# Changing a nanobody against a DUF2007 domain protein

The target was a DUF2007 domain-containing protein from Bacillales, and the sequence used may be just one domain of it. The site combined a strand, neighbouring loops and helical surfaces.

Target sequence: MGCRCMWIKWVTIHESYGLPRIAQECRRYLEMKGIRVRLLSKQTKKAGHVYTLQVPLAQQEQAKVLLRDFKNTLK

The binder was a nanobody (VHH) with binding loops CDR1, CDR2 and CDR3.

Starting sequence: QVQLQESGGGLVQAGGSLRLSCAASGTIDDIVAEGWYRQAPGKERELVAGIYSGGSTDYADSVKSRFTISRDNAKNTVYLQMNSLKPEDTAVYYCAALVFNDIFRFYWGQGTQVTVSS

Computed backbone of the complex, before any changes:
Amino acid sequence: MGCRCMWIKWVTIHESYGLPRIAQECRRYLEMKGIRVRLLSKQTKKAGHVYTLQVPLAQQEQAKVLLRDFKNTLK
Amino acid sequence: QVQLQESGGGLVQAGGSLRLSCAASGTIDDIVAEGWYRQAPGKERELVAGIYSGGSTDYADSVKSRFTISRDNAKNTVYLQMNSLKPEDTAVYYCAALVFNDIFRFYWGQGTQVTVSS
Repeated sequence: MGCRCMWIKWVTIHESYGLPRIAQECRRYLEMKGIRVRLLSKQTKKAGHVYTLQVPLAQQEQAKVLLRDFKNTLK
Repeated sequence: QVQLQESGGGLVQAGGSLRLSCAASGTIDDIVAEGWYRQAPGKERELVAGIYSGGSTDYADSVKSRFTISRDNAKNTVYLQMNSLKPEDTAVYYCAALVFNDIFRFYWGQGTQVTVSS
């Protein structure tokens, strides 16, 4: 029974700079809908903190549909 | 594809005011948030003010009450009104947009210099 992360390809579905609130809200929304999400935060030389959300490739299409729903909540 | 064009930067005396403009073009219906960032010499780029498509705003503590972000939807332009300027506000100011097209992606303008003299 190996580590599941060895078999998962992660794809990026969100990238933003200096907007932790939107990234955290997006992650919470996807997780509540059953999407596995990885949040990465990295200090960059030119743009401050970049926030990246990744989902498994197997859930990418489901995630994209949910992202459209999430986007509409930001109005 | 979103293109952002800043204008309104320049040299101003301390205590003065400037208004920065950011005109957006291209697939502008995909924009979900816009904002102003700044980078002073020797410092990292920081968020100054943001505005979401629904109208809510957010500000860095260092500029609250002095700076105001607003949007003119008819002109697809976001403004940063900067009042009571201080020498520490000297920086290159960048407009940026968070865009959704299947995924969320970030676009930058080219930047405009603001210099506040004593």

Residues are numbered sequentially along each chain, not by an antibody scheme. Every structure and binding effect here was computed, and none was measured. Each trial made one change to the parent sequence, meaning the best design up to that point.

## Trial 1: Position 98

With tryptophan in place of Leu98 in CDR3, predicted affinity fell sharply. The leucine had rested against target Ile22, whereas the variant found no reliable binding position. The double ring was probably too bulky for that space.

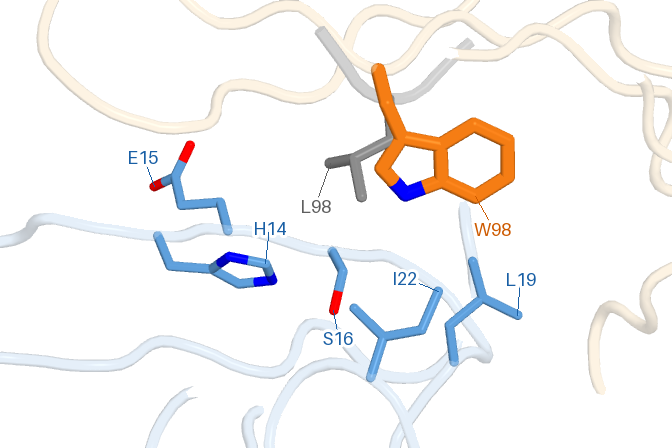
Tryptophan in place of Leu98 near target Leu19 and Ile22, with the old side chain gray, the new one orange and target residues blue. These views use one predicted model apiece and draw its polar contacts as dashes; the text follows the consensus of the predictions, so the two can differ.

## Trial 2: Position 104

Methionine in place of Phe104 in CDR3 was expected to hurt badly. The phenylalanine had formed backbone hydrogen bonds with target Ile13 and Glu15, while touching His14, Leu67, Phe70, Lys71 and Leu74. The variant could not be placed with confidence, suggesting that a flexible hydrophobic chain was a poor substitute for a rigid ring.

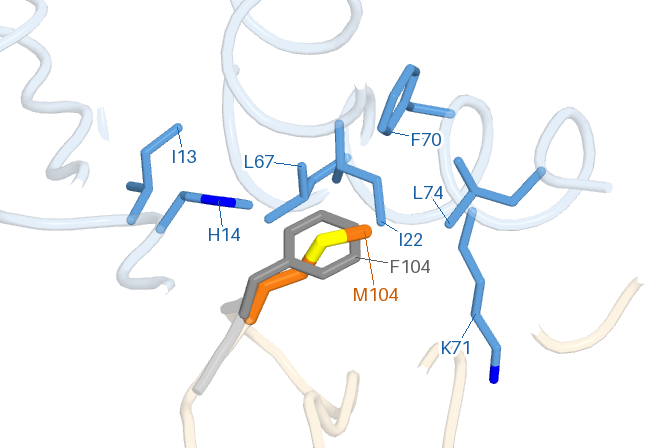
Methionine in place of Phe104, with target His14, Leu67 and Phe70.

## Trial 3: Position 100

Leucine in place of Phe100 in CDR3 improved the modelled interface. Both side chains lay against target Leu67, Arg68 and Lys71. Elsewhere, binder Val32 and Glu44 lost contact with target Leu74 and Gln43, and binder Asp102 lost its salt bridge to Arg68. Leucine may have fitted the helix better, though the contacts did not explain the gain. This variant became the parent sequence.

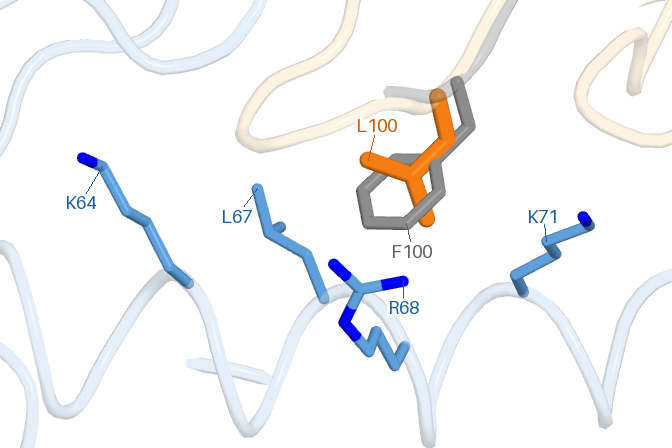
Leucine in place of Phe100, with target Leu67, Arg68 and Lys71.

## Trial 4: Position 106

The variant with leucine in place of Phe106 in CDR3 was expected to be a weaker binder. The ring had covered target Ser16 and Tyr17, but leucine reached only Tyr17, and binder Ile103 lost contact with target Lys64 and Leu67. New contacts from binder Val32 and Gln39 apparently did not compensate.

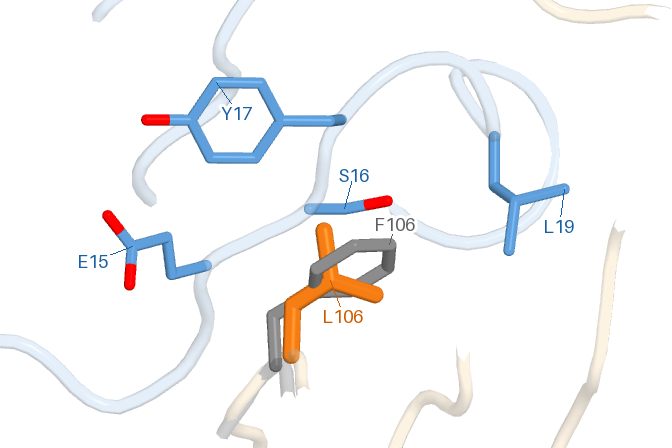
Leucine in place of Phe106, with target Ser16 and Tyr17.

## Trial 5: Position 52

Serine in place of Tyr52 in CDR2 left predicted affinity about the same, and the parent sequence stayed. Tyrosine had touched target Arg21 and Ile22, while serine made no lasting contact. The ring's packing therefore seemed to contribute little.

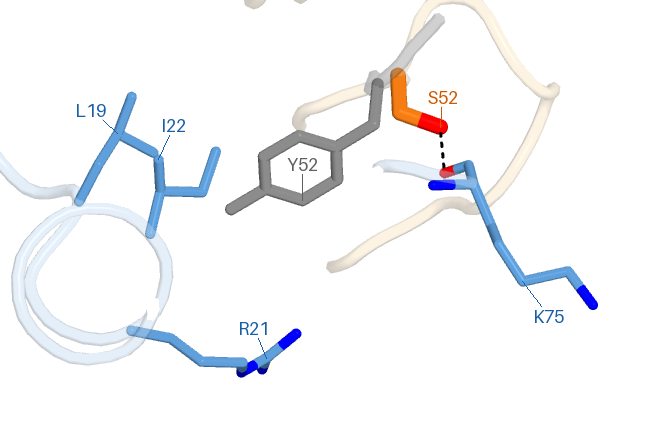
Serine in place of Tyr52, with target Arg21 and Ile22.

## Trial 6: Position 104

The modelled interface deteriorated severely with glutamine in place of Phe104. In the current parent sequence, the ring sat among target His14, Cys26, Leu67 and Phe70. No dependable arrangement emerged with glutamine, whose polar amide probably suited this largely hydrophobic pocket poorly.

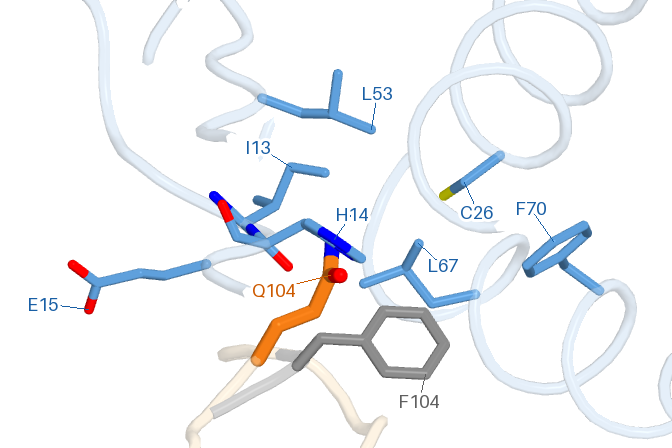
Glutamine in place of Phe104, overlaid on the parent's pose, with target Cys26, Leu67 and Phe70.

## Trial 7: Position 104

Lysine in place of Phe104 was expected to make a far weaker binder. Again the complex was left uncertain. Occupying the ring's place beside target Leu67 and Phe70 would likely have buried a positive charge, as well as giving up the flat aromatic surface.

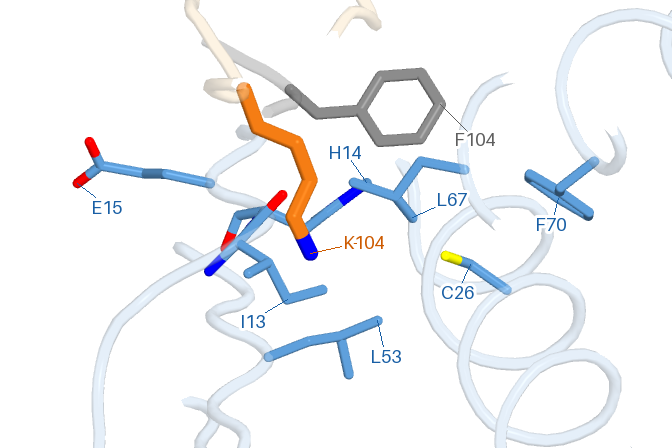
Lysine in place of Phe104, overlaid on the parent's pose, with target Cys26, Leu67 and Phe70.

## Trial 8: Position 32

Predicted affinity dropped steeply with aspartate in place of Val32 in CDR1. Aspartate kept valine's contact with target Lys71 and added a salt bridge to it, while binder Asp30 and Arg45 also gained contacts. These gains did not account for the result. One possibility was that stripping water from the carboxylate cost more than the salt bridge returned.

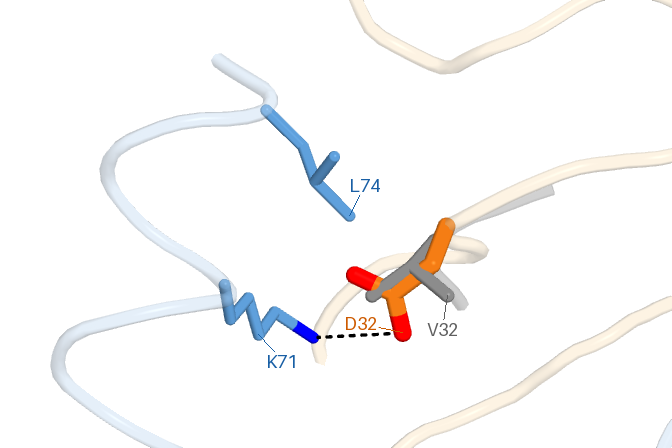
Aspartate in place of Val32, with target Lys71 and Leu74.

## Trial 9: Position 52

Glycine in place of Tyr52 was expected to make little difference, and the parent sequence was retained. The contacts with target Arg21 and Ile22 disappeared, while binder Val32 regained target Leu74. Like serine, glycine suggested that the ring was dispensable in this background.

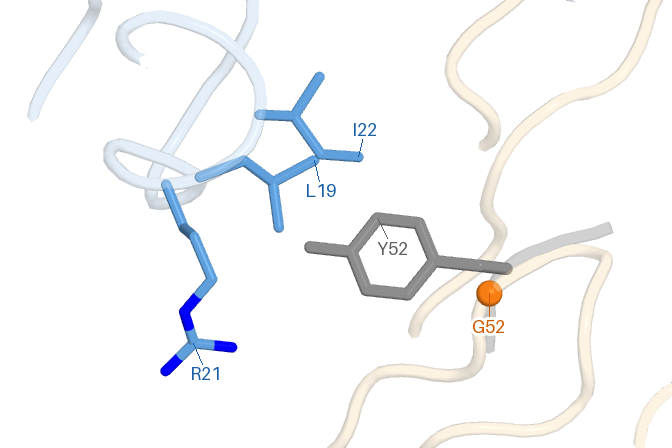
Glycine in place of Tyr52, with target Arg21 and Ile22.

## Trial 10: Position 100

Arginine in place of Leu100 was expected to hurt greatly. Leucine had nestled against target Leu67, Arg68 and Lys71, but the variant had no convincing fit. Arginine and lysine offer hydrocarbon stems to pack against, yet their charged tips may have repelled an incoming arginine.

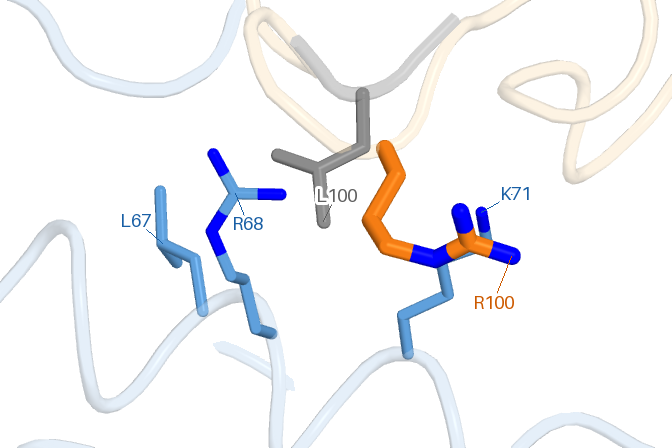
Arginine in place of Leu100, overlaid on the parent's pose, with target Leu67, Arg68 and Lys71.

## Trial 11: Position 104

With leucine in place of Phe104, predicted affinity fell a long way. The backbone hydrogen bonds survived, as did packing with target His14 and Phe70, but Cys26 and Leu67 were no longer reached. Binder Ile103 also lost target Lys64 and Leu67. Gains elsewhere, including a salt bridge from binder Arg105 to target Glu15, did not offset this. The pocket seemed to need the ring's size and shape.

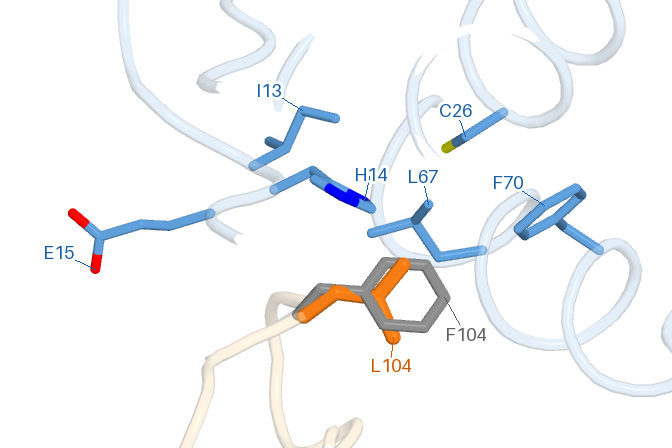
Leucine in place of Phe104, with target His14, Cys26, Leu67 and Phe70.

## Trial 12: Position 103

Tryptophan in place of Ile103 in CDR3 made the modelled interface deteriorate greatly. It kept isoleucine's contacts with target Ile13, Lys64 and Leu67 and added Gln60 and Ala63. However, binder Phe104 lost its backbone hydrogen bond to target Glu15, and Leu100 lost target Arg68, among other shifts. The bulky ring may have levered the loop out of position.

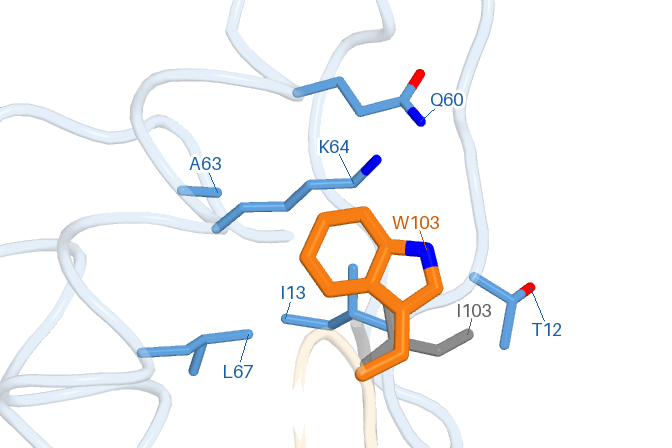
Tryptophan in place of Ile103, with target Ile13, Gln60, Ala63, Lys64 and Leu67.

## Trial 13: Position 106

A far weaker binder was expected with aspartate in place of Phe106. The ring had lain over target Ser16 and Tyr17, and without it no trustworthy complex was found. Aspartate offered little packing surface and may also have been repelled by nearby target Glu15.

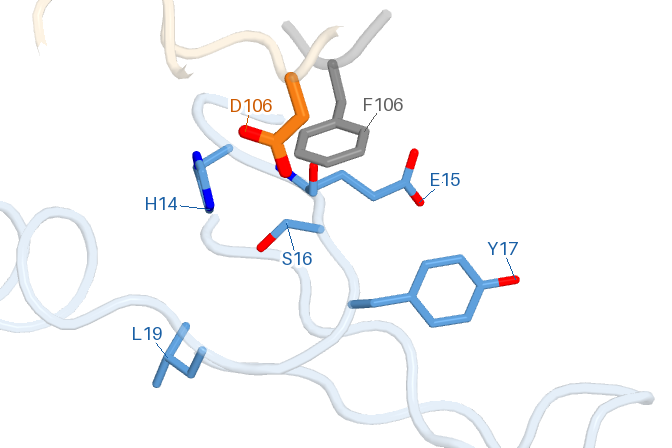
Aspartate in place of Phe106, with target Glu15, Ser16 and Tyr17.

## Trial 14: Position 103

Serine in place of Ile103 caused a large fall in predicted affinity. Isoleucine had bridged target Ile13 on the strand and Lys64 and Leu67 on the helix, whereas the variant's placement was uncertain. Serine was probably too small and polar to fill that gap.

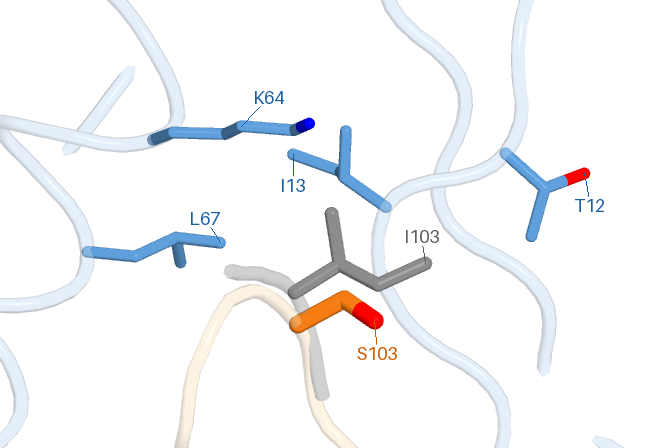
Serine in place of Ile103, with target Ile13, Lys64 and Leu67.

## Trial 15: Position 33

Tyrosine in place of Ala33 in CDR1 was expected to help. Alanine had made no persistent contact, while tyrosine reached target Leu19, plausibly covering unused hydrophobic surface. Binder Val32 regained target Leu74 and Gln39 bonded to the backbone of target Lys45, although Ile103 lost target Leu67. The change joined Leu100 in the parent sequence.

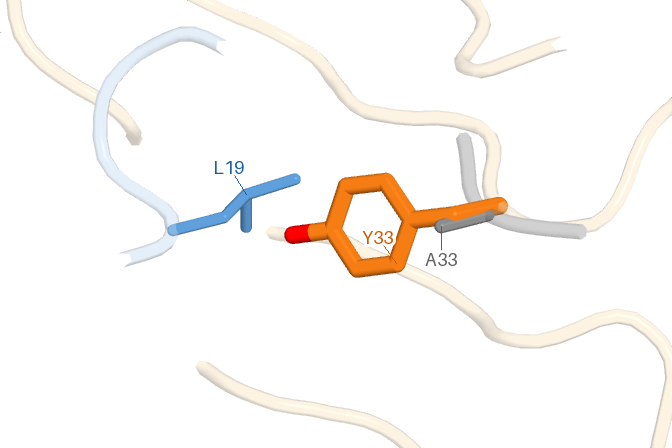
Tyrosine in place of Ala33, with target Leu19.

## Trial 16: Position 103

Predicted affinity rose with valine in place of Ile103. Both residues touched target Ile13 and Lys64, so the contacts gave no clear reason. Valine kept the branched, hydrophobic character and, being one carbon smaller, may have fitted more easily. This change was also carried forward.

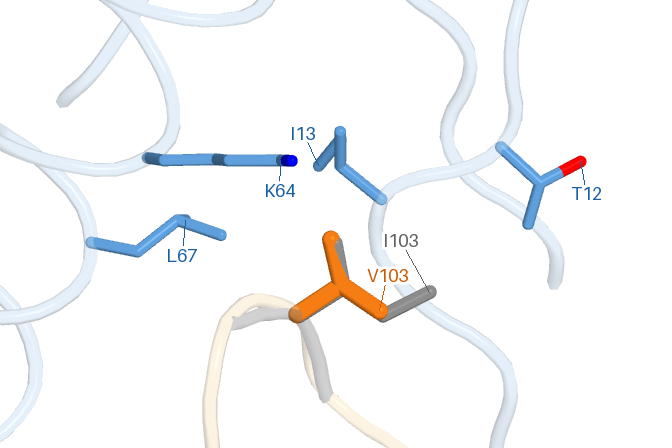
Valine in place of Ile103, with target Ile13 and Lys64.

## Trial 17: Position 56

With glycine in place of Ser56 in CDR2, the modelled interface was about as good as before, and the parent sequence stood. The backbone hydrogen bond with target Lys75 remained, while the bond from serine's hydroxyl was lost. That hydroxyl apparently added little.

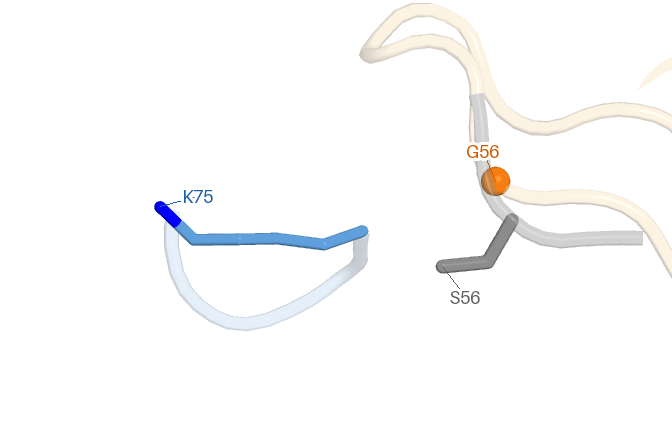
Glycine in place of Ser56, with target Lys75.

## Trial 18: Position 106

Tyrosine in place of Phe106 was expected to hurt. It kept the contacts with target Ser16 and Tyr17 and added Leu19, while binder Tyr52 lost target Leu74. The cause was unclear, though the added hydroxyl gained no hydrogen bond to the target and may have been awkward to accommodate.

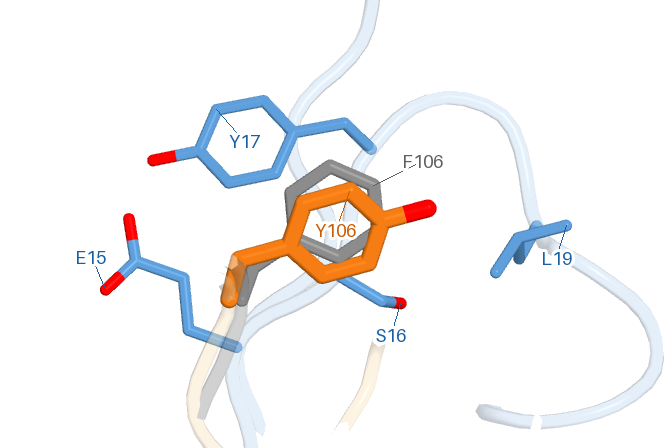
Tyrosine in place of Phe106, with target Ser16, Tyr17 and Leu19.

## The best design and what the target wants

The best design came from trial 16 and carried Tyr33, Leu100 and Val103. It had a confidently modelled interface and was expected to be a much stronger binder than the starting nanobody.

Final sequence: QVQLQESGGGLVQAGGSLRLSCAASGTIDDIVYEGWYRQAPGKERELVAGIYSGGSTDYADSVKSRFTISRDNAKNTVYLQMNSLKPEDTAVYYCAALVLNDVFRFYWGQGTQVTVSS

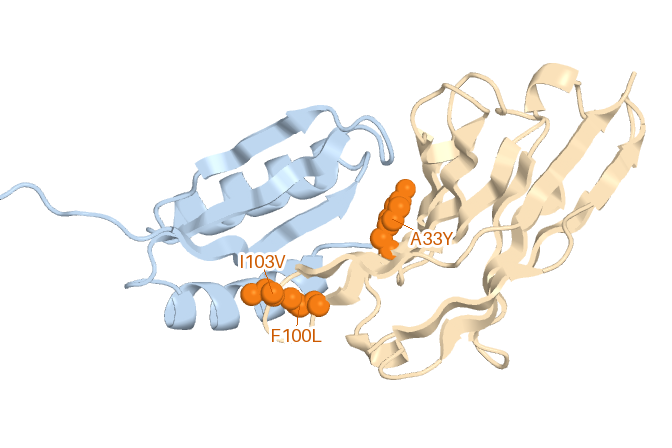
The final complex, with the target pale blue, the binder pale orange and the changed side chains as orange spheres.

The predictions favored a closely fitted, hydrophobic CDR3. At its centre, binder Phe104 paired its backbone with target Ile13 and Glu15 and set its ring among His14, Leu67 and Phe70. Phenylalanine was also preferred at binder position 106, over target Ser16 and Tyr17. Modest aliphatic side chains suited the neighbouring positions: Leu98 against target Ile22, Leu100 along the helix at Leu67, Arg68 and Lys71, and Val103 between Ile13 and Lys64.

In CDR1, the predictions favored valine over aspartate at 32 and tyrosine at 33, beside target Leu19 and Ile22. CDR2 positions 52 and 56 tolerated smaller residues. Framework Tyr37 and Trp108 also touched target Tyr17 but were never varied.

The changes to avoid, by these predictions, were tryptophan at 98 or 103, serine at 103, charges at 32, 100, 104 or 106, and loss of either phenylalanine, even when the replacement brought new contacts.